Client: A glycine, flanked by arginine and proline, sits in a loop beside the strands of my target, the ribosome hibernation promoting factor from Planctomycetota. What suits a nanobody to this surface?

Target sequence: MSALENITIVARHLEITEAIKNYALQKAQKIKKFFEWILQIQVTLDIDGDNSHRAEMIVSVSRGPAMVAVASNPDMYRSIDLVVDKIEAQLKKHKGKIQTKIVRRKKPSTTETEGLESGAGA

Starting nanobody: QVQLVESGGGLVQAGGSLRLSCAASGFTGEVWRMEWYRQAPGKEREGVASIIRDGHGTRYADSVKGRFTISRDNAKNTVYLQMNSLKPEDTAVYYCNVQAVYWRRPPENYWGQGTQVTVSA

The predicted pose of the binder on its target:
Amino acid sequence: MSALENITIVARHLEITEAIKNYALQKAQKIKKFFEWILQIQVTLDIDGDNSHRAEMIVSVSRGPAMVAVASNPDMYRSIDLVVDKIEAQLKKHKGKIQTKIVRRKKPSTTETEGLESGAGA
Amino acid sequence: QVQLVESGGGLVQAGGSLRLSCAASGFTGEVWRMEWYRQAPGKEREGVASIIRDGHGTRYADSVKGRFTISRDNAKNTVYLQMNSLKPEDTAVYYCNVQAVYWRRPPENYWGQGTQVTVSA
């Protein structure tokens, strides 16, 4: 499976420039590279009905439910940045939660678990 | 197997109200977007209203703003369209569309078979 081939940019109710499409693609590619367990990313670019641009992201991962986010802004580039930030926050939270819960609930069977947040408050 | 069950269509006088429902079942994923479309005879299908999970991101066609309200019940995977102050030009077959989000595969869209709404002068 190619990490580069599983990113889809969809436009709804508007025409997007190649520049905007490539910007969304570039941002999605960086996320996919950073989180290797991402399987697919769909970015939907739309109009929010009051002169506002909407960006939605749906991110499919190898473990757990898909992650979704939406952001709106008068500037489509900013909407893309905002929705990417929201997805990154969810991905980081999910990774930390899985690592913490697996270490505490299942026997420590993995080597090189760094003990991040082990025993720390919730 | 995914099923979409639409209901609530019928004949109503101008100025009246109807409430459409579309219940979605049989998903192994999560319903992300639910929309209503309509198609009048001899016309192209047009979007009417859209809602994404948790009520965020509602959208309405200009022709129905202020008269129609979309809502959803996530526990029942059901979308509603409350149609008030109906006009003869609202006469159409109304379709629901549901976008589901799945583990390990792309989102998919499903269409209902439609329900007729007829508004008499």

Consultant: Every structure and outcome here is predicted by computation, and none is measured. Numbering runs sequentially along each chain, without an antibody scheme. Substitutions are always in the binder and are judged against the baseline, the best design so far.

Client: What does R53T+Y102H+P106I do?

Consultant: Arg53 is in CDR2, Tyr102 and Pro106 in CDR3. The starting nanobody has no reliable placement, so their contacts are unknown. The design scores below the start. It cannot be placed either, leaving the decline unexplained.

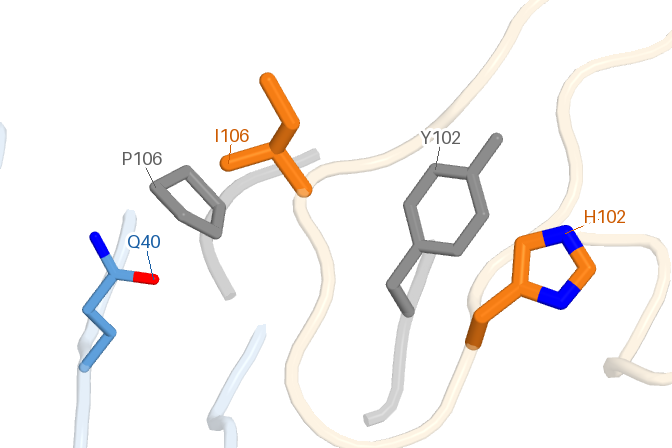
P106I and Y102H near target Gln40, with old side chains gray, new ones orange and target residues blue. In every panel, a dashed line is a polar contact in that particular model; the text goes by what most predictions agree on, which may be fewer bonds.

Client: And R104N+R105A+P106D, all in CDR3?

Consultant: The old residues again have no assignable partners. Predicted binding is reduced. Two positive charges go and a negative one arrives, but the placement remains too uncertain to interpret.

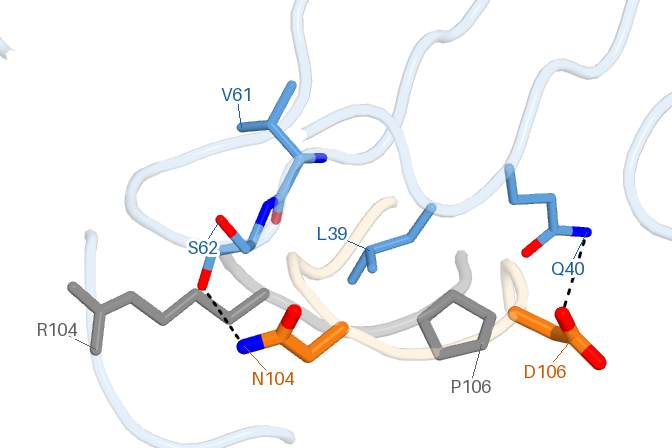
R104N and P106D with target Leu39, Gln40, Val61 and Ser62.

Client: What about R104G+R105K?

Consultant: This replaces the same two arginines, their contacts still unknown. It scores far above the start and becomes the baseline. A defined pose emerges: Gly104 forms a backbone-to-backbone hydrogen bond with target Gly64, while Lys105 grazes target Leu39, Ser60 and Val61. Glycine's flexibility may help the backbones meet, though neither substitution is tested alone.

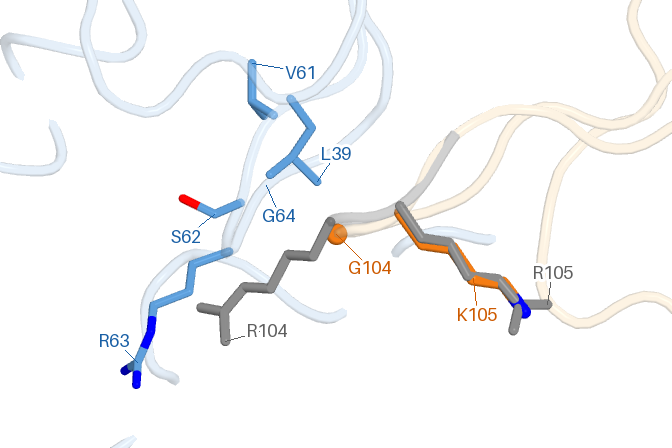
R104G+R105K with target Leu39 and Val61 through Gly64.

Client: How does W103S+G104R fare?

Consultant: In CDR3, Trp103 rests against the target loop at Arg63, Gly64 and Pro65, beside Gly104's backbone bond. The pair is predicted to destabilize the complex. Ser103 only skims that region, and Arg104 bonds to the backbone of target Ser62 instead. Binder Trp32 gains a hydrogen bond to target Glu56, apparently too little compensation.

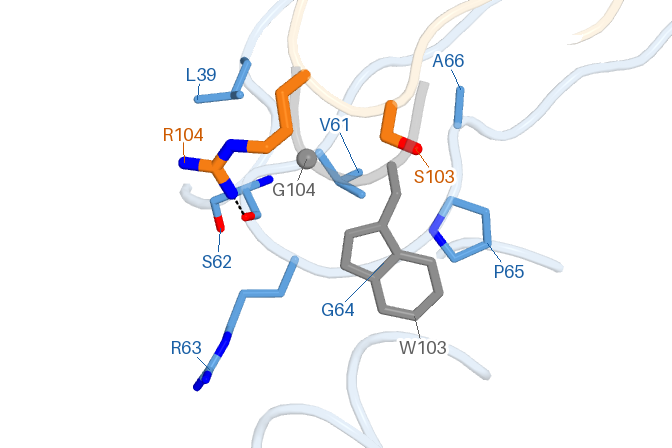
W103S+G104R with target Leu39 and Val61 through Ala66.

Client: And V101L?

Consultant: Val101, in CDR3, lies against target Ile58 and Ala66. Predicted binding is improved, and leucine joins the baseline. It keeps both partners, and its extra carbon may fill this hydrophobic patch better. Binder Trp32 also shifts its packing from target Ile58 to Glu56.

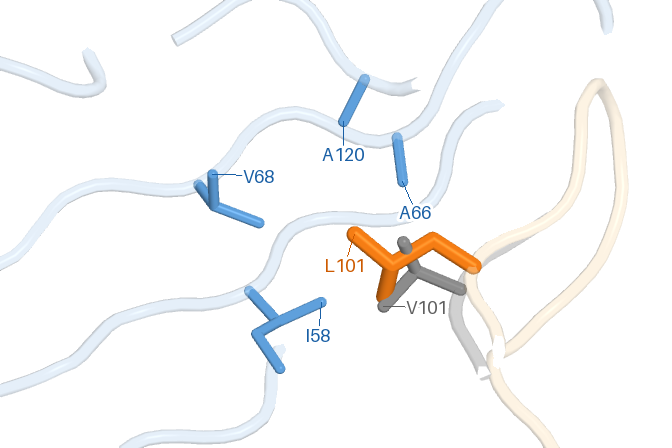
V101L with target Ile58, Ala66 and Val68.

Client: What happens with W103N+K105R?

Consultant: Trp103 covers target Arg63 through Pro65, and Lys105 brushes target Leu39, Ser60 and Val61. This design scores below the baseline. Arg105 keeps those faint contacts, whereas Asn103 holds Gly64 and Pro65 but loses Arg63, plausibly the costlier change.

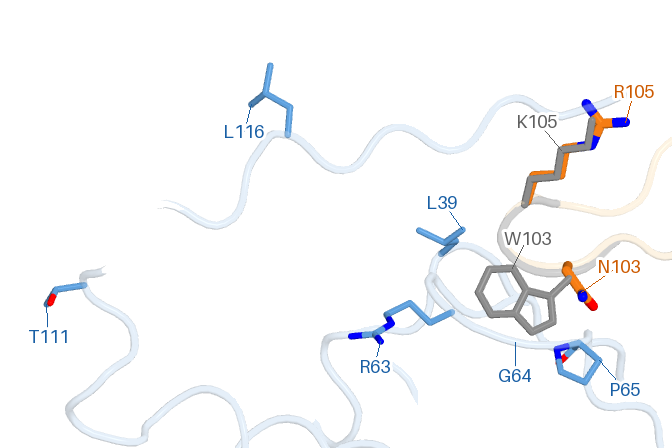
W103N+K105R with target Leu39, Arg63, Gly64 and Pro65.

Client: And W103S alone?

Consultant: This isolates the tryptophan lying across those three target loop residues. Predicted binding is reduced. Serine makes only glancing contact with target Gly64 and Pro65, suggesting that the broad indole ring supplies packing a small polar group cannot.

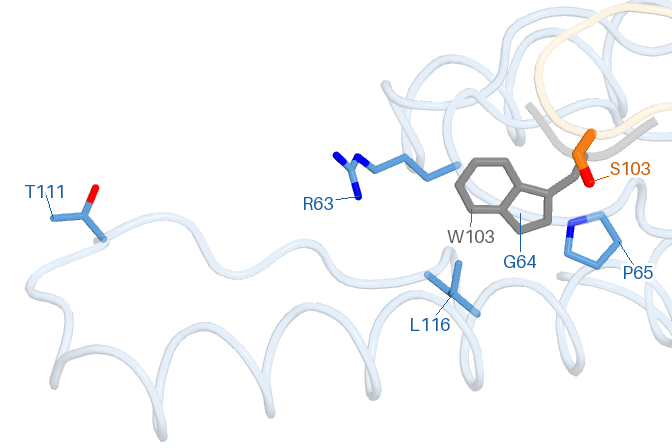
W103S with target Arg63, Gly64 and Pro65.

Client: What does L101W do?

Consultant: Leu101 sits against target Ile58 and Ala66. The substitution is predicted to destabilize the complex greatly, and no dependable pose remains. A spot that accommodates valine and leucine probably lacks room for tryptophan.

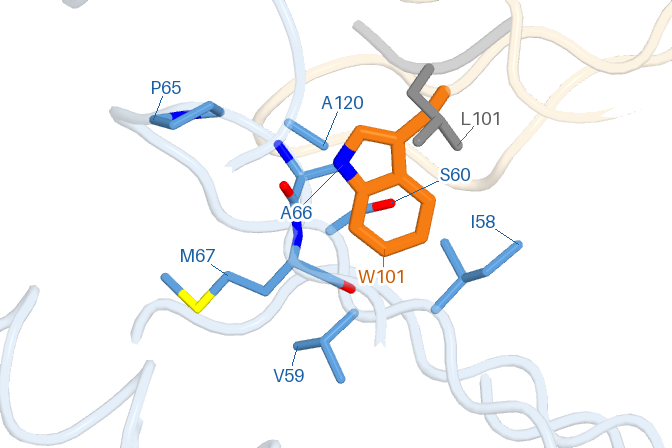
L101W with target Ile58, Ser60, Pro65 and Ala66.

Client: How about W103P?

Consultant: Trp103 spans target Arg63, Gly64 and Pro65. With proline, the design scores far below the baseline and cannot be placed reliably. Besides removing the indole, proline restricts the backbone, which may distort CDR3.

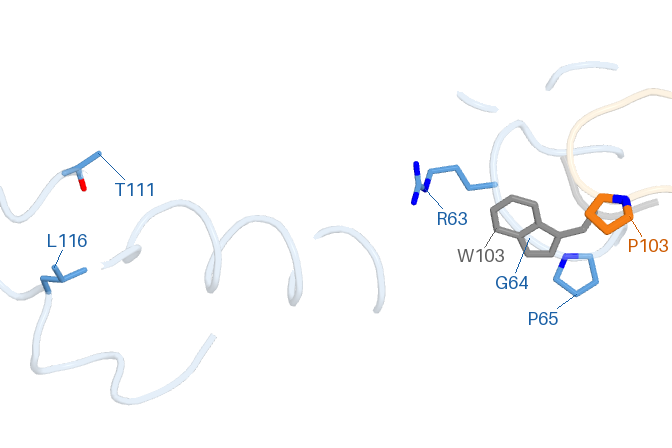
W103P with target Arg63, Gly64 and Pro65.

Client: And K105L?

Consultant: Lys105 lightly contacts target Leu39, Ser60 and Val61. Predicted binding is reduced. Leu105's backbone hydrogen-bonds to target Ser60, but binder Trp32 loses its packing against target Glu56. That loss may outweigh the new bond.

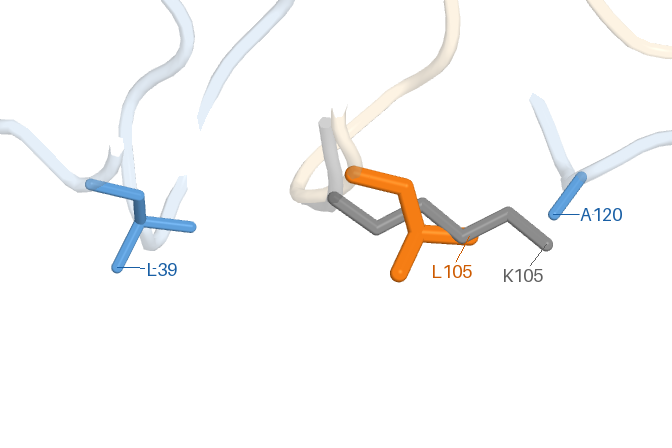
K105L with target Leu39 and Ala120.

Client: What comes of P107H?

Consultant: Pro107, in CDR3, just reaches target Gln40, Ile58 and Ser60. The design scores below the baseline. Yet His107 hydrogen-bonds to Gln40 and Ser60 and presses against Gln40 and Ile58. Binder Gln99 also gains a bond to target Gln42, and binder Pro106 packs against target Leu39. These added contacts do not explain the result.

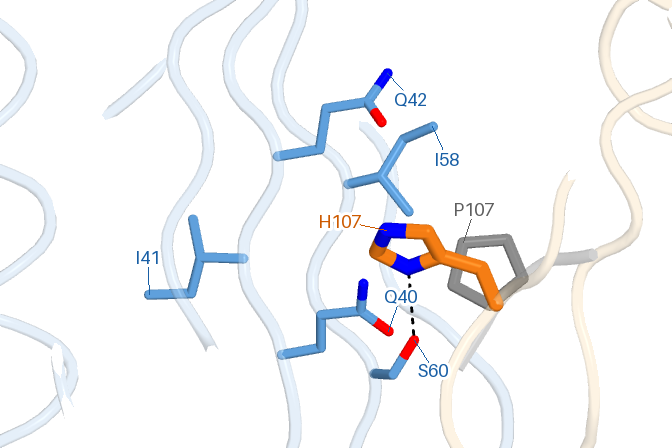
P107H with target Gln40, Gln42, Ile58 and Ser60.

Client: What about I52L+R53K+K105R?

Consultant: All three make marginal contacts: CDR2's Ile52 with target Arg54, Glu56 and Val70, Arg53 with target Val68, and Lys105 with target Leu39, Ser60 and Val61. The combination is predicted to stabilize the complex and becomes the baseline. Leu52 and Arg105 keep the same light contacts, while Lys53 has no consistent partner, so the source of the gain is unclear.

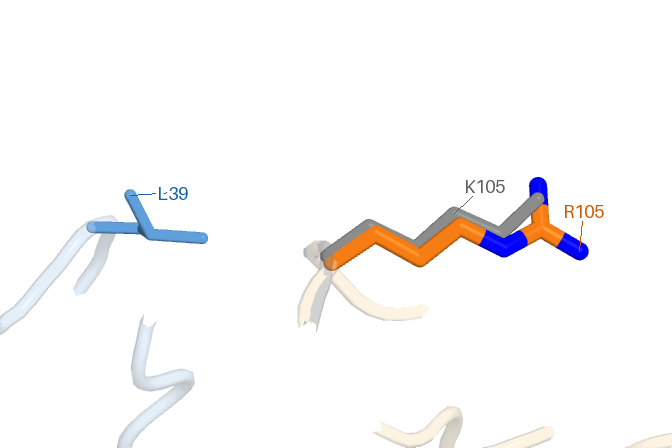
K105R with target Leu39.

Client: And L52Y+P106L?

Consultant: Leu52 skims target Arg54, Glu56 and Val70, and Pro106 leans on target Gln40. Predicted binding is greatly reduced. Leu106 retains Gln40, but Tyr52 and binder His56 both lose target Val70, although binder Tyr37 gains a hydrogen bond to target Arg12. The bulky tyrosine may displace CDR2, or losing proline may loosen CDR3.

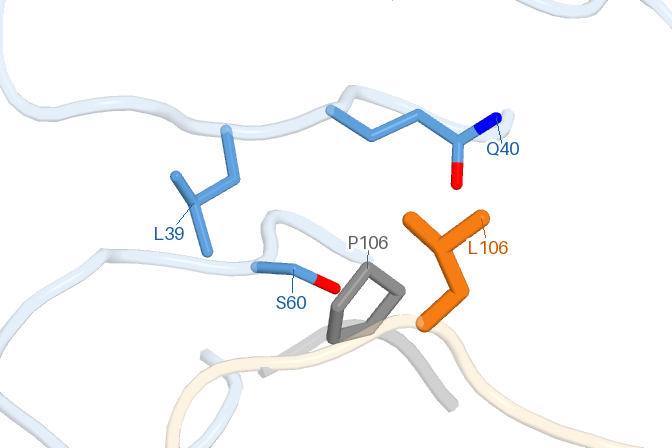
P106L with target Leu39, Gln40 and Ser60.

Client: How does W103E+G104N compare?

Consultant: Trp103 lies over the target loop, and Gly104 bonds to its Gly64. The design scores below the baseline. Asn104 preserves that bond, adds another to the same backbone and packs against target Ser62. Glu103 contacts target Gly64 and Pro65 but misses Arg63, so losing the indole may again be responsible.

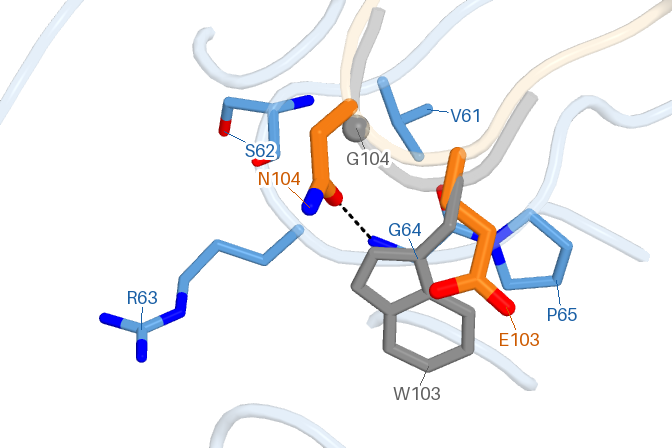
W103E+G104N with target Val61 through Pro65.

Client: What does L52G+L101V+G104A do?

Consultant: Leu52 brushes the target strands, Leu101 meets target Ile58 and Ala66, and Gly104 pairs with target Gly64. Predicted binding is sharply reduced, with no trustworthy pose. Smaller hydrophobic side chains and a less flexible position 104 could each contribute.

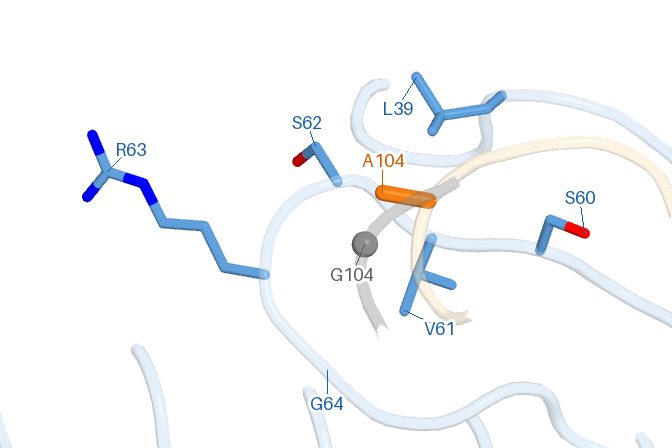
G104A with target Leu39 and Ser60 through Gly64.

Client: And G104I+P106Y+P107I?

Consultant: Gly104 bonds to target Gly64, Pro106 rests on target Gln40, and Pro107 grazes target Gln40, Ile58 and Ser60. This scores far below the baseline, and its placement becomes uncertain. Replacing a glycine and two prolines with bulky residues probably reshapes CDR3.

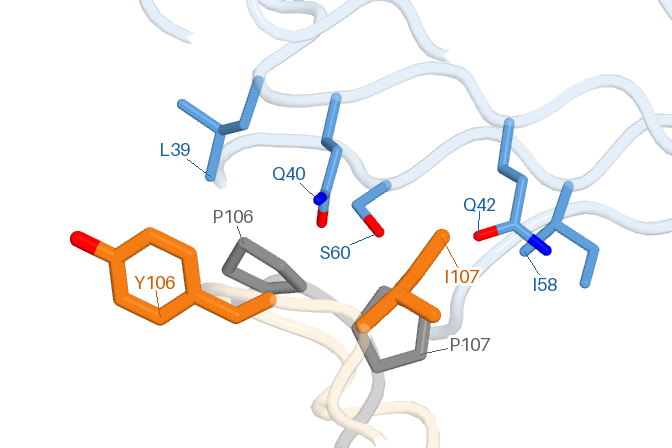
P106Y and P107I with target Leu39, Gln40, Ile58 and Ser60.

Client: What about W103V+R105Y?

Consultant: Trp103 covers target Arg63 through Pro65, while Arg105 lightly meets target Leu39, Ser60 and Val61. The pair is predicted to destabilize the complex severely. The nanobody shifts, leaving Val103 grazing target Leu39 and Tyr105 grazing target Gln40. Binder Leu52 gains packing against target Glu56, but Gly104 loses its bond to target Gly64. Releasing the target loop is the likely cost.

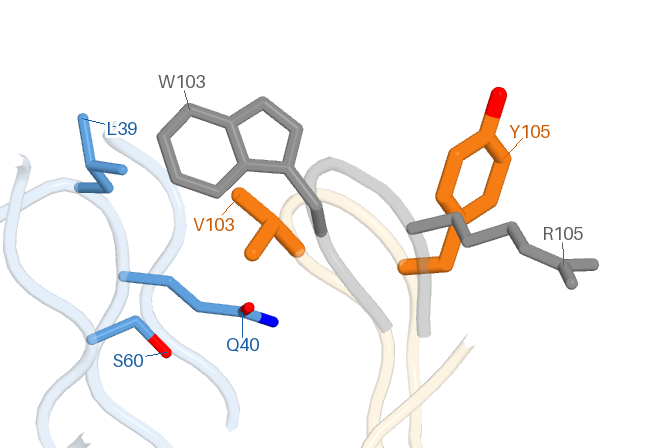
W103V+R105Y with target Leu39, Gln40 and Ser60.

Client: Which design is best overall?

Consultant: The one carrying I52L+R53K+V101L+R104G, with position 105 back to arginine. It scores far above the start, and its predicted interface is moderately confident.

Final sequence: QVQLVESGGGLVQAGGSLRLSCAASGFTGEVWRMEWYRQAPGKEREGVASILKDGHGTRYADSVKGRFTISRDNAKNTVYLQMNSLKPEDTAVYYCNVQALYWGRPPENYWGQGTQVTVSA

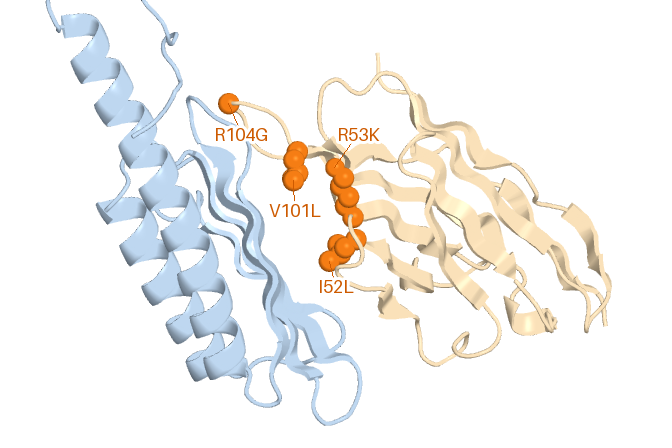
The final complex, with the target pale blue, the binder pale orange and side chains that differ from the start as orange spheres.

Client: So what does this target want from a binder?

Consultant: The predictions favor a CDR3 fitted to the target loop and neighboring strands: a medium-sized hydrophobic Leu101 against target Ile58 and Ala66, a broad aromatic Trp103 across target Arg63 through Pro65, and Gly104 bonding to target Gly64 through its backbone. Pro106 adds packing against target Gln40.

Other modelled contacts come from positions never varied here. In CDR1, Trp32 hydrogen-bonds to target Glu56 and packs against it, Val68 and Val70, the last also meeting binder His56. Binder Arg33, Glu35 and Arg59 form salt bridges with target Glu56, Arg12 and Asp46 respectively, although Arg33 also lies near the like-charged Arg12.

The predictions disfavor tryptophan at 101, every tested replacement of Trp103, leucine at 105, and designs that replace Pro106 or Pro107. Extra hydrogen bonds alone do not ensure better predicted binding.